Side-chain replacements in an antibody Fv against 3-deoxy-manno-octulosonate cytidylyltransferase

The target is 3-deoxy-manno-octulosonate cytidylyltransferase from Gammaproteobacteria: MATLAVKIHEAKELFNPNVVKVLTDKDGYVLYFSRSVIPYDRDQFMGLKDMAKATLAEVYLRHVGIYAYRAGFIKKYVQWAPTQLENLEKLEQLRVLWNGERIHVELAKEVPAVGVDTVEDLEKCGRF

The starting heavy (HC) and light (LC) chains, each numbered sequentially: VH: EVTLKESGPALVKPTQTLTLTCTFSGFSKSIYSLLGGWIRQPPGKALEWLANIKVFDTKYYNPSLKNRLTISKDTSKNQVVLTMTNMDPVDTATYYCARGIDDILQVWGQGTMVTVSS VL: DIQMTQSPSSLSASVGDRVTITCLASEDIDGALAWYQQKPGKAPKLLIYAADKLQSGVPSRFSGSGSGTDYTLTISSLQPEDFATYYCQQYYKTPWTFGGGTKVEIK

Computed backbone of the complex, before any changes:
């Protein structure tokens, strides 16, 4: 299963709860999705009076809510019940992580328009 | 070229159930995991949101149409289906389907006019 | 429910004019706002999302701004093809709601 993310360049975007943040491991697999700022830059953010002045580390990613599935994944997903994590965050993809399945993130330069190129990008990301 | 097309009856009698199907076509791959939405517009009036189905299966309905709406999807056919019960002449409108990434309605169908009359 | 109050309800302007349309939300929607253009007999077309992000393929004369409850669509130099009705829409929380529309007429 695969999805997309773009880099966050603006503090305004990072602190916006309508922007979904995603963390990945070294291999590009999702660690967590949240409407909260993740990761928390403890030394910078605890002392920051104006969030607009935050200097953003390179780790901050915005999730782009489009997915490509492998055929076998669909059979697993339909068996899963809603979870507390997904209900609190209002992020249905958290059900996938809750059940121990992995989501790969591909980096895009910008949020794509819906189209053939979007499908091709996801297929490169999510298929072996 | 990517297109959305609404299909369903143009004329419905009062109290009948309306079923509309939105077909997303013009691509060859499994991009079925998009938001699906239904919006209507009575003649000469503003747009009214009816329902969403999220990327997987989370559904939201306009509460003003309480218990009259059912939204579903068939990912294998790239279809989103809206059912609306107990139709009334005030429900006469153009019905649009729309889809997009995240919560954004990026692509709209041409709309289908539904008239509710005896 | 979040009420979207759009103004003006209609306006007339000349080609080349700067046109400004406003949208007021009844509560803070934190930039979760879209603008649509609709021509007679056609489906709405997305212009702006996230208050200020231009949709792909939309001319750069269209721009969005605002935060909190107050949002603005600007057409920097009105063109003959911009004759349409414009709608704002919040997607912050359900039910999603639209403004009443602004009809733009070219003199």
């Amino acid at each position: 299963m695969a999805t997309l993310a773009v880099k966050i360049h603006e503090a305004k975007e990072l602190f916006n709860p309508n922007v979904v943040k995603v963390l990945t491991d070294k291999d590009g697999y999702v660690l967590y999705f949240s409407r909260s700022v993740i990761p928390y830059d403890r030394d910078q953010f605890m002392g920051l009076k104006d969030m607009a002045k935050a200097t953003l580390a390179e780790v901050y990613l915005r999730h782009v809510g489009i997915y490509a599935y492998r055929a076998g994944f669909i059979k697993k997903y339909v068996q899963w019940a809603p979870t507390q994590l997904e209900n609190l965050e209002k992020l249905e993809q958290l059900r996938v992580l809750w059940n121990g399945e992995r989501i790969h993130v591909e980096l895009a330069k910008e949020v794509p328009a819906v189209g053939v190129d979007t499908v091709e990008d996801l297929e490169k990301c999510g298929r072996f | 070229e990517v297109t959305l097309k609404e299909s369903g009856p143009a004329l419905v009698k009062p109290t009948q159930t309306l079923t509309l199907t939105c077909t997303f076509s013009g691509f060859s791959k499994s991009i079925y995991s998009l938001l699906g939405g239904w919006i209507r517009q009575p003649p000469g009036k503003a747009l009214e949101w009816l329902a969403n189905i999220k990327v997987f299966d989370t559904k939201y309905y306009n509460p003003s149409l309480k218990n009259r709406l059912t939204i579903s999807k068939d990912t294998s056919k790239n279809q989103v289906v809206l059912t609306m019960t107990n139709m009334d002449p005030v429900d006469t409108a153009t019905y649009y389907c729309a889809r997009g990434i995240d919560d954004i309605l990026q692509v709209w169908g041409q709309g289908t006019m539904v008239t509710v009359s005896s | 429910d979040i009420q979207m109050t759009q103004s003006p309800s209609s306006l007339s302007a000349s080609v080349g004019d700067r046109v400004t349309i406003t949208c007021l939300a009844s509560e803070d929607i934190d930039g979760a706002l879209a603008w649509y253009q609709q021509k007679p007999g056609k489906a709405p077309k997305l212009l702006i999302y996230a208050a200020d992000k231009l949709q792909s393929g939309v001319p750069s004369r269209f721009s969005g701004s605002g935060s909190g409850t107050d949002y603005t669509l600007t057409i920097s130099s009105l063109q003959p093809e911009d004759f349409a009705t414009y709608y704002c829409q919040q997607y912050y929380k359900t039910p999603w709601t639209f403004g009443g529309g602004t009809k733009v007429e070219i003199k």

All structures and binding effects here are computed predictions, not experimental measurements.

1. Q: HC Tyr32 has no steady target contact, and the LC Asp30 backbone hydrogen-bonds to target Asn18. What follows from HC Tyr32 to Ser with LC Asp30 to Asn?
A: Predicted binding is improved, and this becomes the parent sequence. HC Ser32 grazes target Tyr69, LC Asn30 keeps the backbone bond, and HC Ser30 gains a hydrogen bond to target Glu123. Removing an idle ring may let the HC loop settle, though either replacement could be responsible.

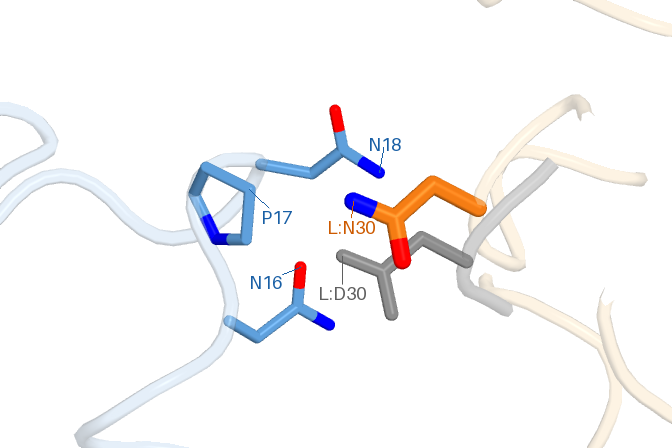
LC Asp30 to Asn beside target Asn16, Pro17 and Asn18, with the old side chain gray, the new orange and the target blue. Here and below, any dashes link polar atoms that lie close in one sampled model; the discussion ignores those that don't recur across predictions.

2. Q: HC Ile31 rests on target Val119, while HC Val55 lies against target Tyr67 and bonds through its backbone to target Glu92. How do HC Ile31 to Met and Val55 to His fare?
A: They reduce predicted binding. HC Met31 only brushes target Val119. HC His55 adds a bond to the target Gly65 backbone, but HC Ser33 loses target Tyr67 and HC Phe56 loses target Phe73. The larger histidine may displace its neighbours.

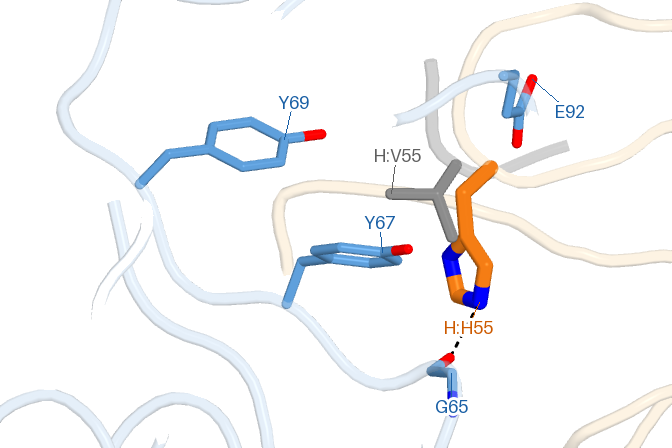
HC Val55 to His among target Gly65, Tyr67, Tyr69 and Glu92.

3. Q: HC Ser30 hydrogen-bonds to target Glu123, and HC Phe56 nestles among target residues including Met1, Tyr67, Phe73 and Tyr77. What about HC Ser30 to Arg with Phe56 to Val?
A: Predicted binding is greatly reduced, and the complex cannot be modelled reliably. Valine is plausibly too small for this aromatic pocket, but the arginine may also contribute.

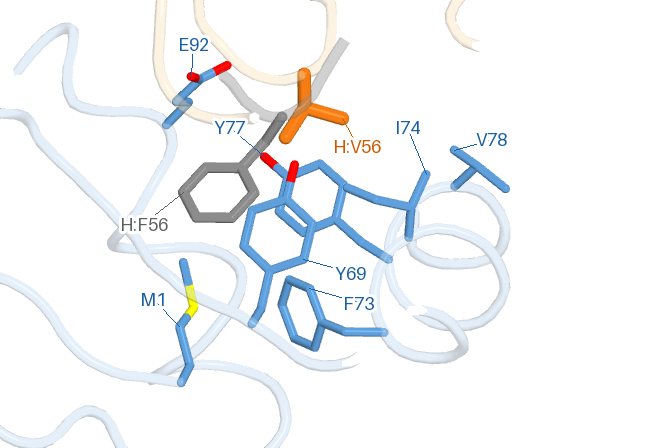
HC Phe56 to Val with target Met1, Tyr69, Phe73 and Tyr77.

4. Q: HC Phe56 fills that pocket, while HC Asp57 skims target Ile74, Val78 and Glu92. What do HC Phe56 to Met and Asp57 to Leu do?
A: They leave predicted binding essentially unchanged, so the parent sequence stays. Methionine reaches much of the same pocket plus target Val96, and both new residues bond to target Glu92 through their backbones. A long hydrophobic side chain apparently can stand in for the ring.

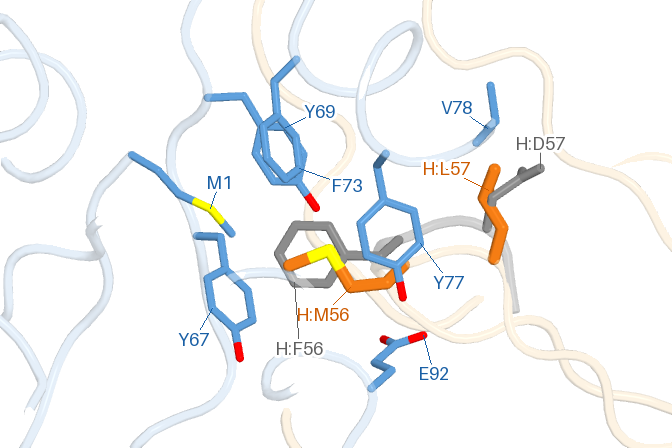
HC Phe56 to Met and Asp57 to Leu with target Tyr67, Phe73, Tyr77 and Glu92.

5. Q: HC Ser28 and Ser30 both hydrogen-bond to target Glu123. What comes of HC Ser28 to Ala and Ser30 to Asp?
A: Predicted binding is about the same, and neither is kept. HC Ala28 grazes target Val116, and HC Asp30 grazes target Tyr69, to which HC Ser32 now hydrogen-bonds. The lost bonds may be worth little, or the new one may compensate.

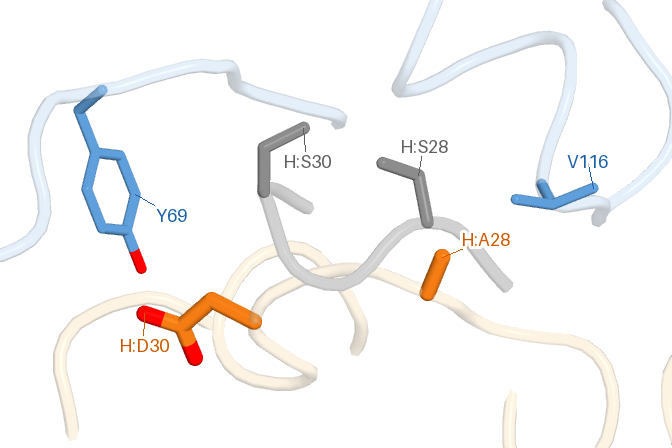
HC Ser28 to Ala and Ser30 to Asp near target Tyr69 and Val116, the old binder overlaid on the new pose.

6. Q: HC Val55 contacts target Tyr67 and Glu92, while HC Asp102 touches target Val64 and hydrogen-bonds to the target Gly65 backbone. What results from HC Val55 to Ile with Asp102 to Thr?
A: Predicted binding is sharply reduced, with no trustworthy pose to explain why. Threonine may fail to reproduce the aspartate's bond, or isoleucine may crowd a tight site.

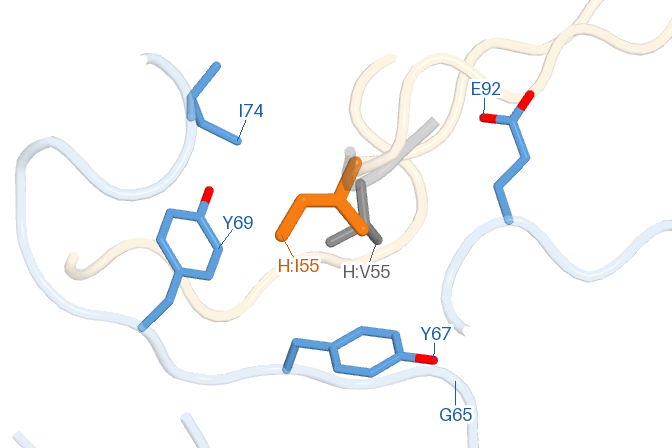
HC Val55 to Ile beside target Gly65, Tyr67, Ile74 and Glu92.

7. Q: The LC Asn30 backbone bonds to target Asn18, and LC Asp52 forms a salt bridge with target Lys12. How do LC Asn30 to Val and Asp52 to Trp compare?
A: Predicted binding is roughly unchanged, and the parent sequence stands. Valine keeps the bond and meets target Pro17, while tryptophan lies against target Lys12. LC Lys53 pairs with target Glu13 but nears the like-charged target Arg62, and HC Ser30 and Ser33 lose contacts. Gains and losses seem to cancel.

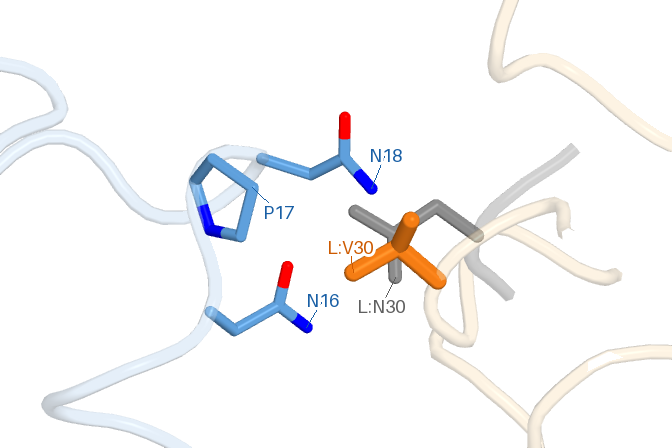
LC Asn30 to Val beside target Asn16, Pro17 and Asn18.

8. Q: HC Ser30 bonds to target Glu123, and LC Tyr91 makes no lasting target contact. What happens with HC Ser30 to Leu and LC Tyr91 to Arg?
A: This round improves predicted binding, and both are carried forward. Leucine lies against target Ile66, Ala68, Val116, Val119 and Leu122, whereas arginine merely brushes target Asn18. The pose shifts: HC Ser33 leaves target Tyr67 to pair backbone to backbone with target Gly65, and HC Ile31 pairs likewise with target Tyr67. Covering the hydrophobic patch probably helps, though leucine is not tested alone.

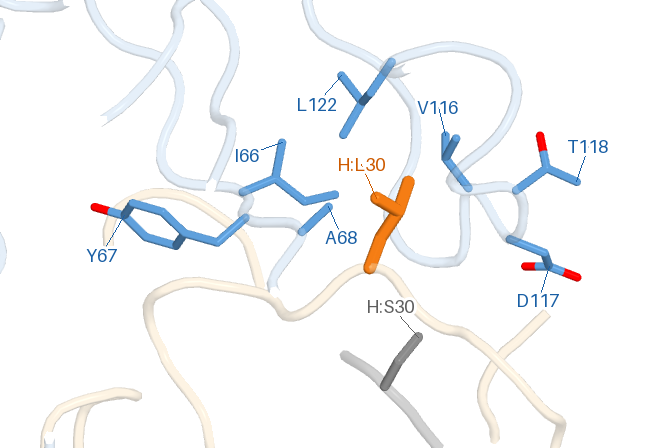
HC Ser30 to Leu with target Ile66, Ala68, Val116 and Leu122, the old binder overlaid on the new pose.

9. Q: HC Leu30 covers that patch, and the HC Asp57 backbone bonds to target Glu92. What is the effect of HC Leu30 to Ser with Asp57 to Gly?
A: Predicted binding is reduced. Glycine preserves the bond, but serine only grazes target Thr118, and the pose shifts, undoing the backbone pairing of HC Ile31 and Ser33. This suggests that leucine anchors the loop, although glycine's flexibility could also cost something.

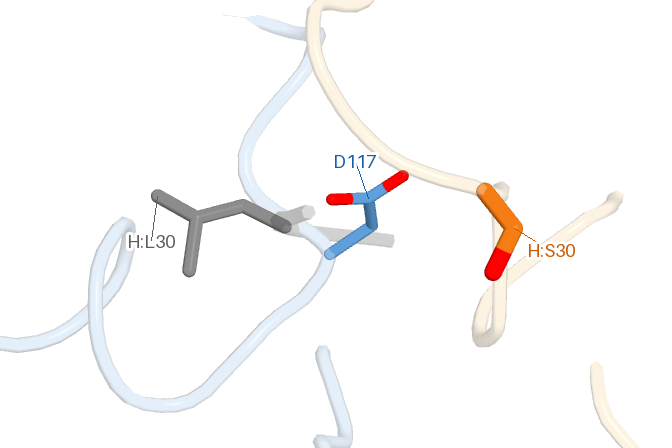
HC Leu30 to Ser near target Asp117, the old binder overlaid on the new pose.

10. Q: With HC Leu30 on the hydrophobic patch and HC Phe56 in the aromatic pocket, what do HC Leu30 to Tyr and Phe56 to Asp bring?
A: A large reduction in predicted binding follows, and no dependable pose emerges. Burying a carboxylate near target Glu92 is probably costly, and tyrosine may be too bulky for the patch.

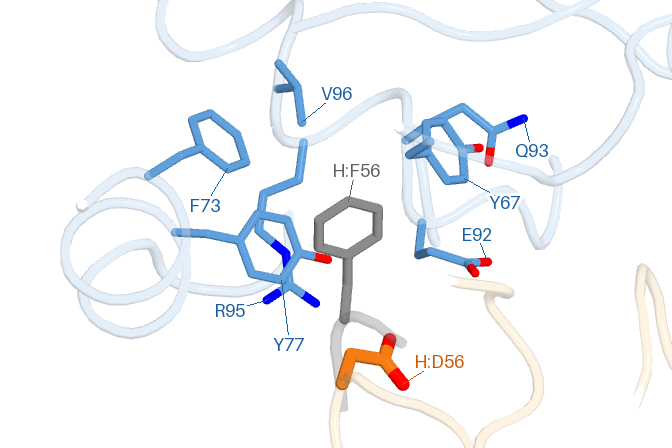
HC Phe56 to Asp among target Tyr67, Phe73, Tyr77 and Glu92.

11. Q: HC Ser32 lightly touches target Gly65, Ile66 and Val114, and LC Arg91 brushes target Asn18. How do HC Ser32 to Asp and LC Arg91 to Phe fare?
A: The pair reduces predicted binding. Phenylalanine finds no steady partner, and the HC Asp32 backbone bonds to target Tyr69 in a shifted pose. HC Ile31 loses its backbone pairing and HC Leu30 loses target Ala68, so the added charge may unseat the loop.

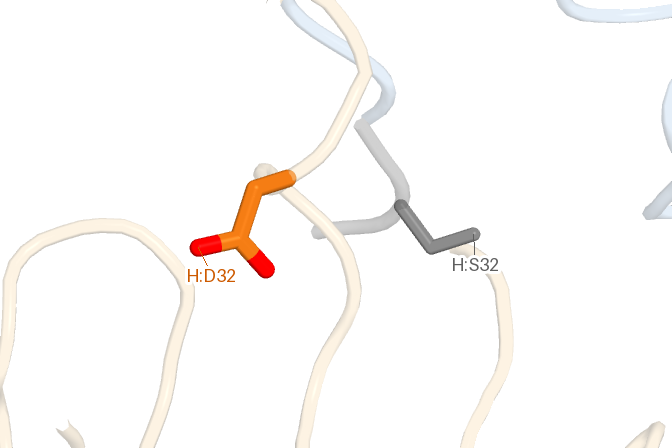
HC Ser32 to Asp, the old binder overlaid on the new pose, with no target residue near enough to draw.

12. Q: HC Leu30 occupies the patch, and HC Asp102 bonds to the target Gly65 backbone. What follows from HC Leu30 to Ser with Asp102 to Glu?
A: Predicted binding is greatly reduced. Serine has no stable contact, the pose moves, and the loop's backbone pairing disappears. Glutamate forms a salt bridge with target Arg62 instead of the old bond. The drop exceeds that of round 9, hinting that aspartate's shorter reach matters.

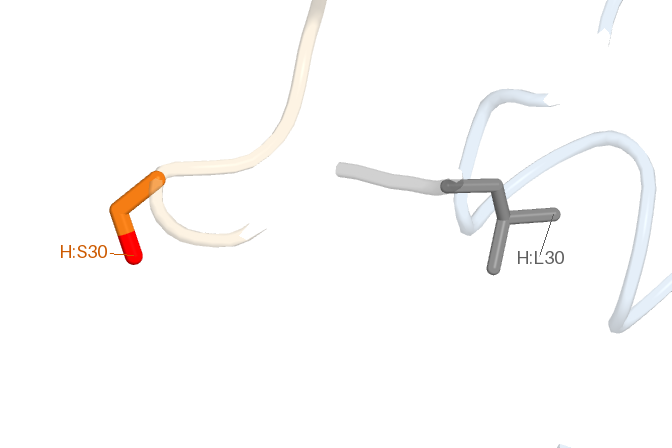
HC Leu30 to Ser, the old binder overlaid on the new pose, with no target residue in drawing range.

13. Q: LC Gly31 has no regular target contact, and LC Tyr92 just reaches target Asn18. What do LC Gly31 to Asp and Tyr92 to Asp do?
A: Predicted binding is improved, and both enter the parent sequence. LC Asp31 grazes target Asn16, while LC Asp92 hydrogen-bonds to target Asn18. A compact acceptor may suit this amide-bearing loop better than a loosely placed ring, though the replacements are not separated.

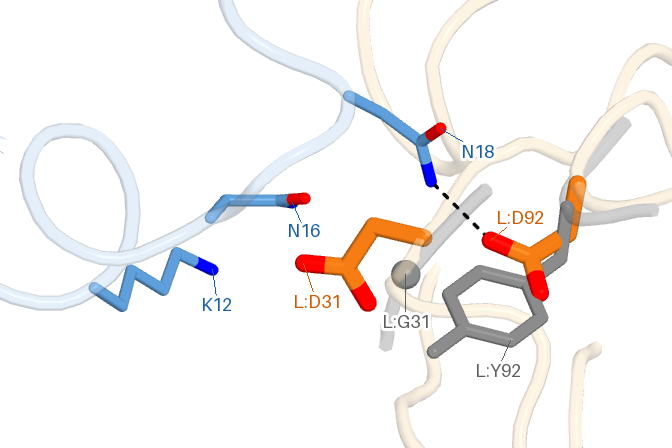
LC Gly31 to Asp and Tyr92 to Asp near target Lys12, Asn16 and Asn18.

14. Q: HC Lys29 leans on target Val119, and HC Phe56 sits in the aromatic pocket. What comes of HC Lys29 to Val with Phe56 to Ser?
A: They strongly reduce predicted binding. Valine skims target Tyr67, Ala68 and Leu122. Serine still meets target Tyr77 and Glu92 but gives up most of the pocket, a loss that a new salt bridge from HC Lys54 to target Glu92 apparently cannot repay.

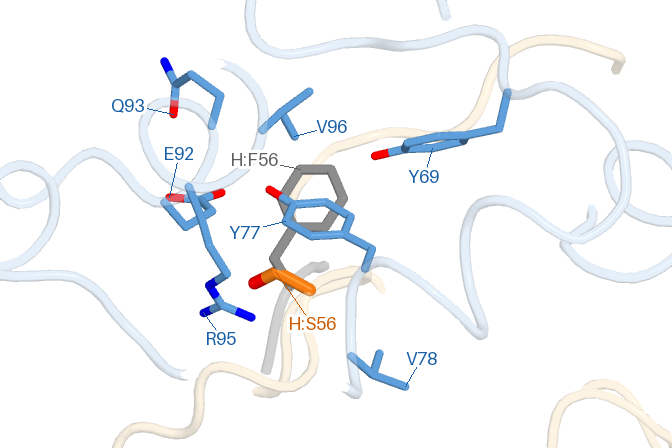
HC Phe56 to Ser with target Tyr69, Tyr77, Glu92 and Arg95.

15. Q: HC Lys54 scarcely contacts target Glu92, and the LC Asn30 backbone bonds to target Asn16. What about HC Lys54 to Gly with LC Asn30 to Tyr?
A: Predicted binding is reduced. Glycine still grazes target Glu92, and tyrosine adds contact with target Pro17 and a backbone bond to target Asn18. These contacts do not explain the loss; glycine may loosen the loop carrying HC Phe56.

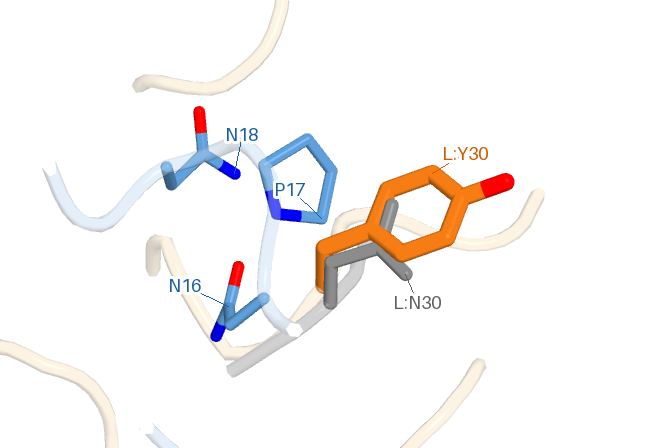
LC Asn30 to Tyr beside target Asn16, Pro17 and Asn18.

The best design comes from round 13, with predicted binding greatly improved over the start and a confidently modelled interface. It carries HC Ser30 to Leu and Tyr32 to Ser, plus LC Asp30 to Asn, Gly31 to Asp, Tyr91 to Arg and Tyr92 to Asp.

Its sequence is: VH: EVTLKESGPALVKPTQTLTLTCTFSGFSKLISSLLGGWIRQPPGKALEWLANIKVFDTKYYNPSLKNRLTISKDTSKNQVVLTMTNMDPVDTATYYCARGIDDILQVWGQGTMVTVSS VL: DIQMTQSPSSLSASVGDRVTITCLASEDINDALAWYQQKPGKAPKLLIYAADKLQSGVPSRFSGSGSGTDYTLTISSLQPEDFATYYCQQRDKTPWTFGGGTKVEIK

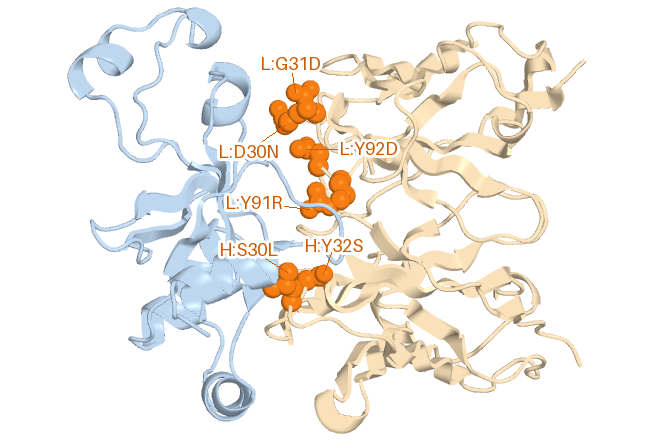
The final complex, with the target pale blue, the binder pale orange and side chains that differ from the start as orange spheres.

The predictions favor an interface carried mainly by HC, although paired replacements make each preference an inference. HC position 56 wants a large hydrophobic side chain, Phe or Met, among target Tyr67, Phe73 and Tyr77. Leucine at HC position 30 suits target Ile66, Val119 and Leu122, and accompanies backbone pairing with target Gly65 and Tyr67. Compact HC Val55, small neutral HC Ser32 and short acidic HC Asp102 are worth keeping, as is an acceptor at LC position 92 facing target Asn18.

The predictions disfavor small or charged residues at HC position 56, extra bulk at HC position 55, Thr or Glu at HC position 102, and possibly glycine at HC positions 54 and 57. New salt bridges appear to be poor substitutes for hydrophobic packing and backbone hydrogen bonds on this target.